User: The target is a DUF6894 domain-containing protein from Bradyrhizobium.

Target sequence: MGRYFFDVIADGELTTDEEGMILPDMASVRREVSLSLADLARDTVRREGCPRLAISVRNEDGPICEAVFQWGLETKH

Starting nanobody sequence: EVQLVESGGGLVQPGGSLRLSCAASDYDFSFYRMGWYRQAPGKGREFVAAIFLRSLTNYADSVKGRFTISRDNSKNTVYLQMNSLRAEDTAVYYCAAGRYASSTPDYWGQGTQVTVSS

In silico complex, binder last:
């Protein structure tokens, strides 16, 4: 059991999670971060100029992990 | 620009339930911290519940255990399930959205009336 915070970084803009969430284990943390990233990525792929999306997870002791999504379209000849 | 439209308000007896919905019109819905606030006559606007990302929730002490906030990011909609309603829950309920954790919400709906009366 621990309290975990999920900060979002998109196109250089940080949204800080001030409240956090109580989760039982790291498997639960990975599931939450993965599902949340997928939702954000769906919304992000319709925007140009946001090539990197991340969710940084921390607890009261500091950073734990970060999940990252990068995408882009390049026009070829 | 975000447009927020609430629905689901009405008249209900004490102990009853209502489910409020708020539809949002924005590509970035998943990035918003969505919330519900309420304002009773002659009182200030009061925080009720908020949700960030998929399931990071916070509630006012007065509604914990009775109200549940949820969201469907694929439908750009946030919900407030209100159970065990009491007369003191009577208010206009507002949907709100913000991208900043510590700020007052940037966008507000027009409100929906909830009346709890026998």
């Amino acid at each position: 059991m621990g309290r975990y915070f999920f900060d979002v970084i998109a196109d250089g803009e940080l949204t800080t999670d001030e409240e956090g969430m109580i989760l039982p284990d790291m498997a639960s943390v990975r599931r939450e971060v993965s599902l949340s990233l997928a939702d954000l990525a769906r919304d992000t792929v319709r925007r140009e100029g946001c090539p990197r999306l991340a969710i940084s997870v921390r607890n009261e002791d500091g950073p734990i992990c970060e999940a990252v999504f990068q995408w882009g379209l390049e026009t070829k000849h | 620009e975000v447009q927020l439209v609430e629905s689901g308000g009405g008249l209900v007896q004490p102990g009853g339930s209502l489910r409020l919905s708020c539809a949002a019109s924005d590509y970035d819905f998943s990035f918003y911290r969505m919330g519900w606030y309420r304002q009773a006559p002659g009182k200030g606007r009061e925080f009720v519940a908020a949700i960030f990302l998929r399931s990071l929730t916070n509630y006012a002490d007065s509604v914990k255990g009775r109200f549940t906030i949820s969201r469907d990011n694929s439908k750009n909609t946030v919900y407030l399930q209100m159970n065990s309603l009491r007369a003191e829950d009577t208010a206009v309920y507002y949907c709100a959205a913000g991208r900043y954790a510590s700020s007052t919400p940037d966008y507000w709906g027009q409100g929906t009336q909830v009346t709890v009366s026998s």

Model: The structures and binding effects here are model predictions, so experiments might show something different.

User: Numbering each chain sequentially, what's the binding verdict on Y27F/D28P in the nanobody?

Model: Favorable: stronger predicted binding, making this variant the current lead. In CDR1, P28 packs against target R47, replacing D28's salt bridge, and binder D26 takes over the charge pairing. Position 27 shifts from grazing target D43 to grazing R47, while binder S30 gains packing and a hydrogen bond with target D39. Proline may stiffen the loop helpfully, though either mutation could be responsible.

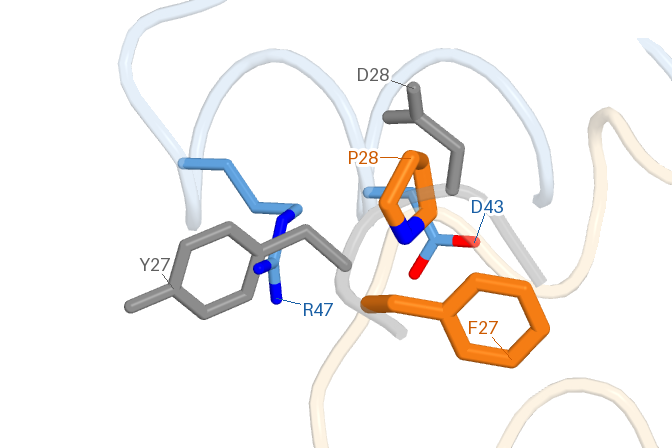
D28P and Y27F beside target D43 and R47, with old side chains gray, new ones orange and target residues blue. In every panel, a dashed line is a polar contact in that particular model; the text follows the consensus of the predictions, so the two can differ.

User: What would you expect if P28L/L53I/N58L were applied to the current lead?

Model: Expect much weaker binding, likely. In the lead, binder P28 rests against target R47, binder L53 in CDR2 nestles against target V8, S36 and L40, and binder N58 brushes target E19. The variant has no reliable placement, so its contacts cannot show which mutation hurts.

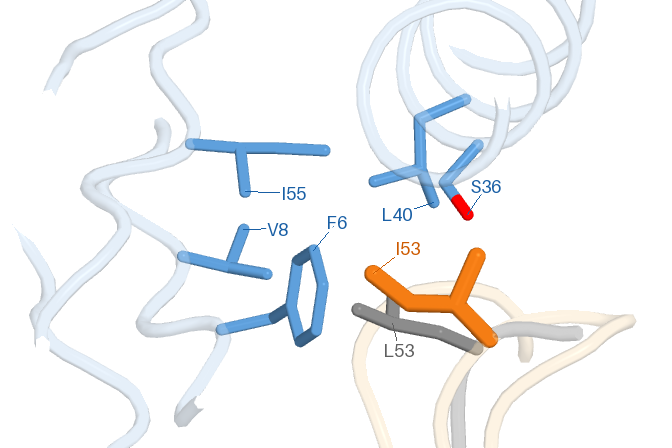
L53I near target F6, V8, S36 and L40.

User: Is F29S/N58R/S102N predicted to strengthen or weaken binding?

Model: Predicted to weaken it. Binder R58 gains a salt bridge to target E18, which position 102 still only skims. However, position 29 loses its backbone hydrogen bond to target D43, and binder D26 and S30 let go of target R47 and D39, respectively. F29 may support the shape of CDR1.

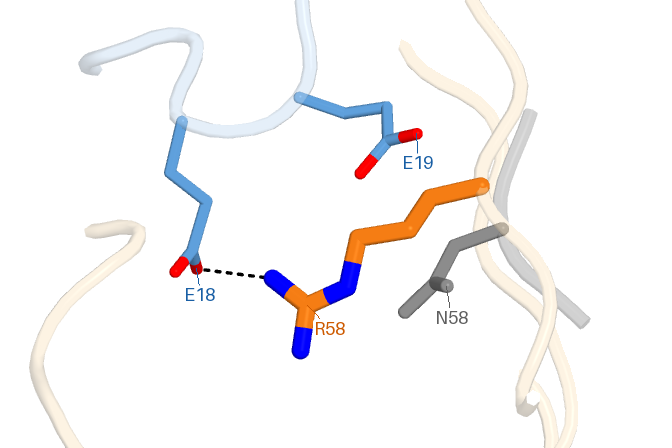
N58R beside target E18 and E19.

User: Is binding worse or better with P28I/L53R/Y100Q?

Model: Much worse, by prediction, with no dependable bound structure. The mutations replace the proline against target R47, the leucine against target V8 and L40, and the CDR3 tyrosine that hydrogen-bonds to target E13. Arginine's charge plausibly suits the leucine's greasy surroundings poorly, but its effect isn't isolated.

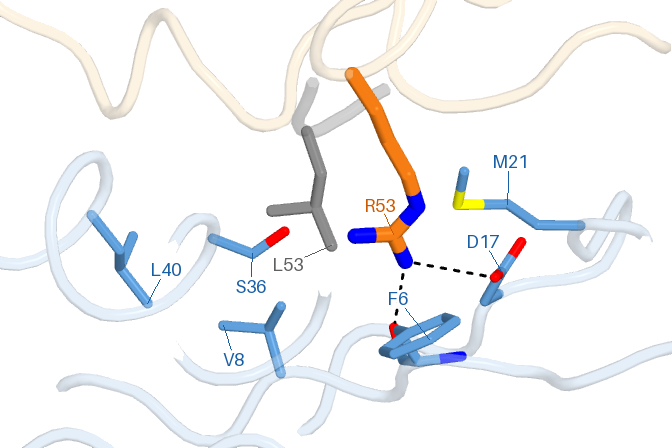
L53R near target F6, V8, M21 and L40.

User: Should I prioritize F31I/F52L when choosing which binders to make?

Model: No, deprioritize it; predicted binding falls. Binder F31 packs against target L40, D43 and L53, whereas I31 reaches only A10. Binder position 52 keeps target T15 but trades V8 for D17, and binder P28 loses its packing against target R47. The smaller side chains may fill the hydrophobic surface less fully.

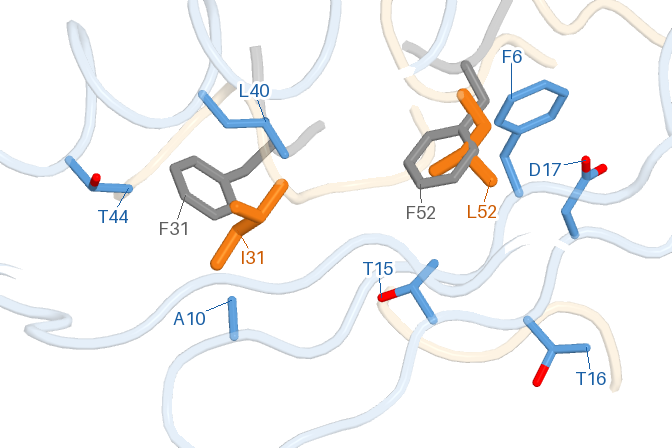
F31I and F52L with target A10, T15, D17 and L40.

User: What's the binding outcome of S30D/F52W?

Model: A large predicted reduction. Binder S30 hydrogen-bonds to target D43 and the backbone of D39, while binder F52 lies against target V8 and T15. The new contacts are uncertain, but aspartate could be repelled by those acidic helix residues, and tryptophan could be too bulky.

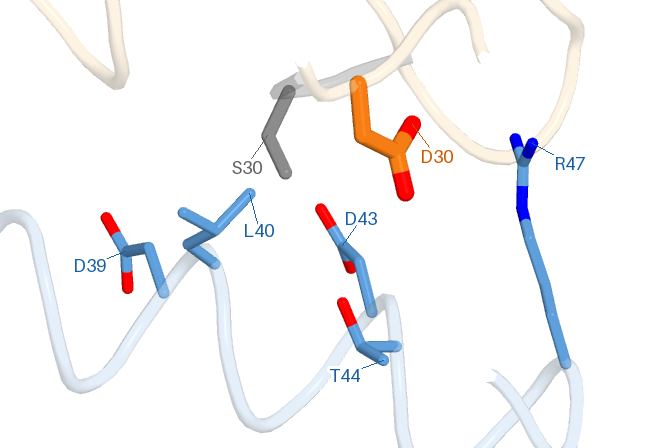
S30D beside target D39, L40 and D43.

User: What's the verdict on F27G/R99N?

Model: Unfavorable: weaker computed binding. Binder G27 loses the light touch on target R47, and N99 exchanges a salt bridge to target E13 for a glancing contact with T15. Contacts appear elsewhere, but binder F52 and L53 lose target V8 and L40, respectively. Glycine may loosen CDR1, so the missing salt bridge need not be the cause.

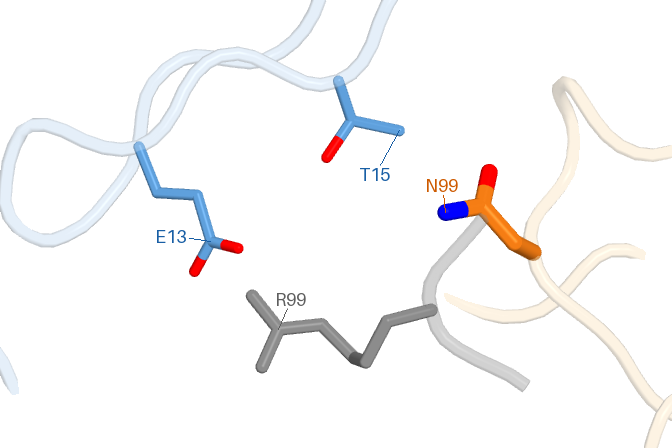
R99N with target E13 and T15.

User: What would you expect from F52M/L56G/A101S?

Model: Expect much stronger binding, probably. This becomes the current lead, retaining Y27F/D28P. Binder position 52 moves from target V8 and T15 to the loop residues D17 and G20. Binder L56 covered target F6, D17, G20 and M21, whereas G56 just brushes M21. Binder position 101 stays peripheral, shifting from target E18 to T15 and T16.

Meanwhile, binder L53 trades target L40 for F6 and M21, and binder R54 gains a backbone hydrogen bond to target E32. Removing the side chain at 56 may let its neighbors settle closer, though no mutation earns the credit alone. The gain comes despite lost salt bridges from binder R54 and R99 to target E32 and E13.

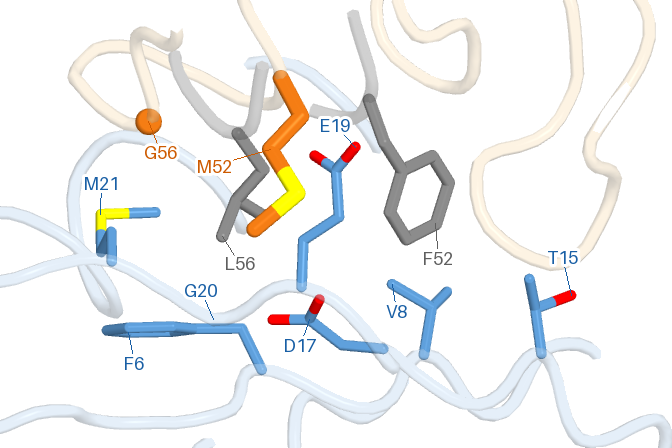
F52M and L56G among target F6, D17, G20 and M21.

User: Is S30Y/R54S/S55H predicted to strengthen or weaken binding?

Model: Predicted to weaken it sharply, leaving no clear docking arrangement. All three original residues grip the target's helix: binder S30 bonds to D39 and D43, binder R54 forms a salt bridge with D39, and binder S55 hydrogen-bonds to E32. Rings may crowd the serine sites, while R54S removes a charge suited to this acidic surface.

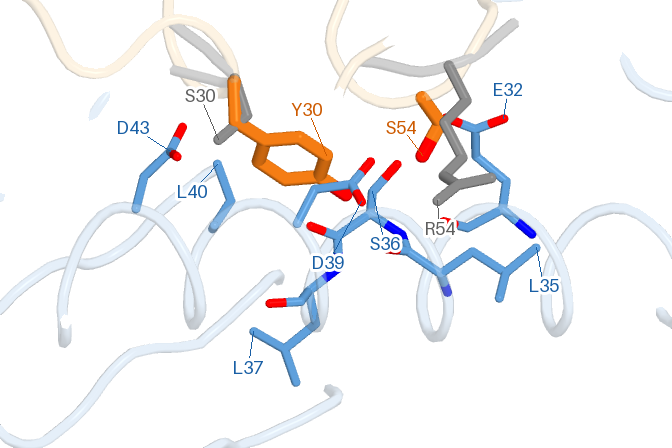
R54S and S30Y, overlaid on the earlier design's pose, near target E32, D39 and D43.

User: Is binding worse or better with P28Y/G56R?

Model: Far worse in the prediction. In the lead, binder P28 leans on target R47 and binder G56 lightly meets target M21. The variant cannot be placed reliably. Tyrosine may sacrifice proline's restraint on the loop, and arginine may obstruct the close approach of CDR2.

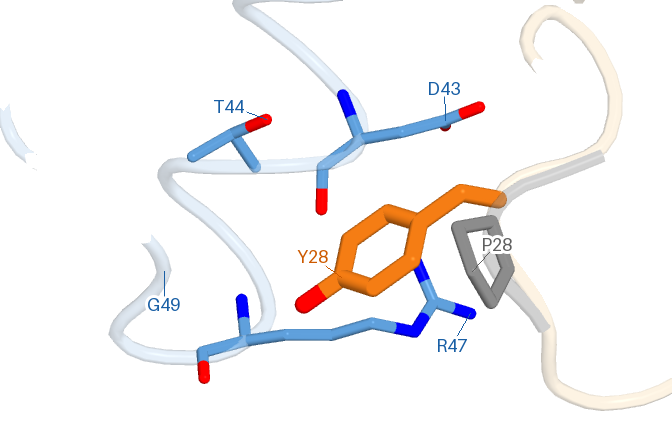
P28Y, superimposed on the earlier design's pose, near target D43, T44 and R47.

User: Should I prioritize F27Y/F29R/R54G?

Model: No; modelled binding falls steeply, and the bound geometry is unresolved. Binder F27 and F29 use their backbones to bond to target R47 and D43, so changing their side chains might act through loop shape. R54G also removes the side chain that lies along target L35 and pairs with D39.

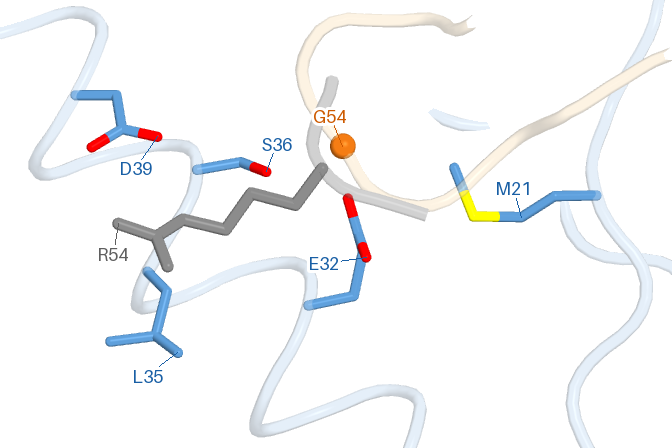
R54G, laid over the earlier design's pose, beside target E32, L35 and D39.

User: What's the binding outcome of F29D/S30N/Y100W?

Model: A large computed reduction, without a trustworthy complex. In the lead, binder F29 and S30 hydrogen-bond to target D43, and binder Y100 now sits against target V8, T15 and D17. Added negative charge near D43 or an oversized ring at 100 could each contribute.

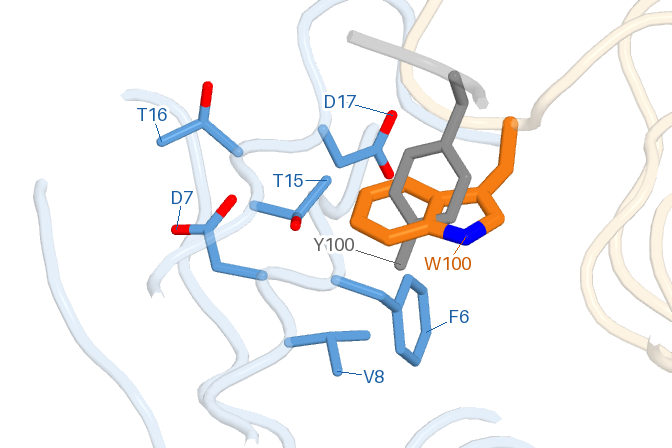
Y100W near target V8, T15 and D17.

User: What's the binding verdict on F27I/S30N/Y100S?

Model: Unfavorable: much weaker predicted binding, with the nanobody shifting position. Binder I27 loses the backbone bond to target R47. Binder N30 still bonds to target D43 and packs against L40, but gives up D39. Binder S100 replaces the ring's packing with a hydrogen bond to target E18. Salt bridges to target E32 and E13 return, yet apparently cannot offset the lost packing and disturbed CDR1 network.

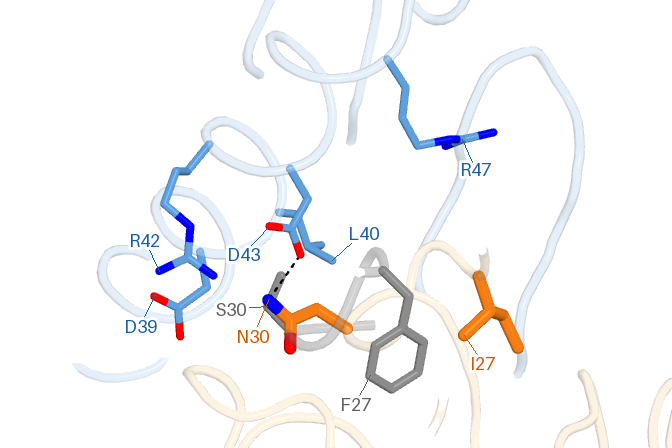
S30N and F27I with target D39, L40, D43 and R47.

User: What would you expect if P28Q/L53N were applied?

Model: Expect far weaker binding, likely. Binder P28 packs against target R47, and binder L53 against target F6, M21 and S36. No convincing arrangement emerges for the variant, but polar amides are plausibly poor substitutes at these packing sites.

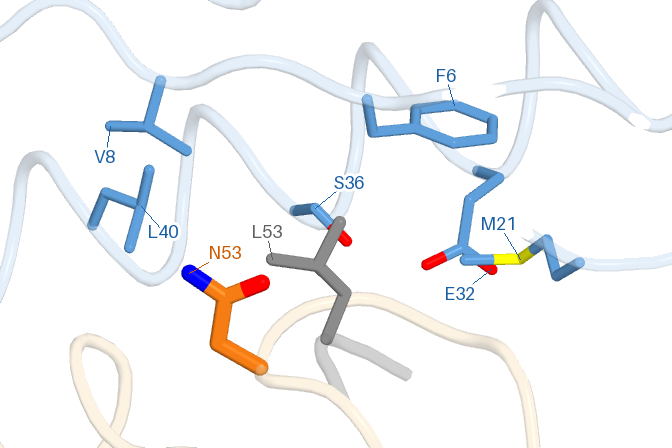
L53N, overlaid on the earlier design's pose, among target F6, M21 and S36.

User: Is S30R/R99H/Y100F predicted to strengthen or weaken binding?

Model: Predicted to weaken it greatly, with no settled binding mode. Binder R99 has no stable target contact in the lead, and F100 retains a ring that could meet target V8 and T15. That makes crowding by R30 near target D39 and D43 a reasonable suspect despite its complementary charge, though the other mutations may matter.

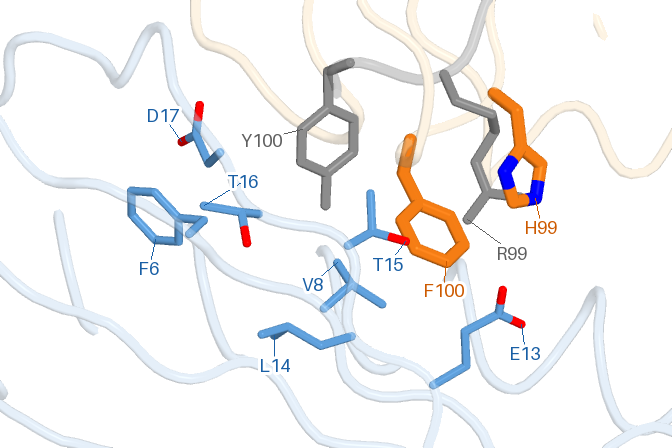
Y100F and R99H, superimposed on the earlier design's pose, near target V8, E13, T15 and D17.

User: Is binding worse or better with S30R/L53P?

Model: Much worse, as modelled, and the new contacts are unclear. Arginine again replaces the small serine bonded to target D39 and D43. Proline replaces the leucine against target F6, M21 and S36, and may also distort the CDR2 backbone.

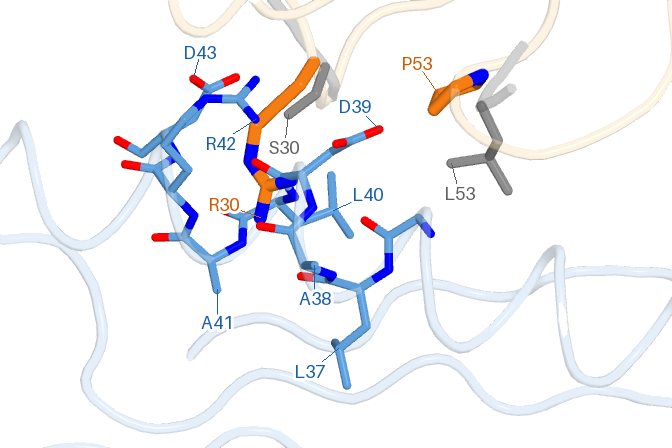
S30R and L53P, laid over the earlier design's pose, near target S36, D39, L40 and D43.

User: Which design comes out best overall?

Model: The one carrying Y27F/D28P/F52M/L56G/A101S. It is predicted to bind much better than the starting nanobody, with moderate confidence in its interface.

Final sequence: EVQLVESGGGLVQPGGSLRLSCAASDFPFSFYRMGWYRQAPGKGREFVAAIMLRSGTNYADSVKGRFTISRDNSKNTVYLQMNSLRAEDTAVYYCAAGRYSSSTPDYWGQGTQVTVSS

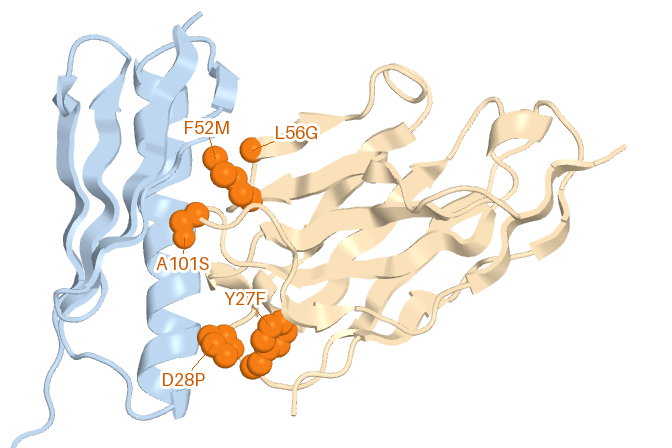
The final complex, with the target pale blue, the binder pale orange and side chains that differ from the start as orange spheres.

User: What does this target want from a binder?

Model: The predictions favor polar contacts along its helix and hydrophobic packing beside it. In CDR1, binder D26, the F27 backbone and a rigid P28 engage target R47, while the F29 backbone and a small S30 hold target D43. Binder S30, positively charged R54 and framework N73 meet target D39, and a small, polar S55 bonds to target E32. Binder R33 pairs with target E19.

For packing, they favor aromatic binder F31 against target V8, L40 and L53, binder L53 against target F6 and M21, and binder Y100 against target V8, T15 and D17. Flexible M52 and tiny G56 are favored as a set with S101.

They argue against replacing binder P28, F29, R54 or Y100, enlarging S30, or substituting binder L53, even with isoleucine. Extra salt bridges do not appear to repay a disrupted CDR1. Because every variant combines mutations, these preferences for individual positions remain inferences.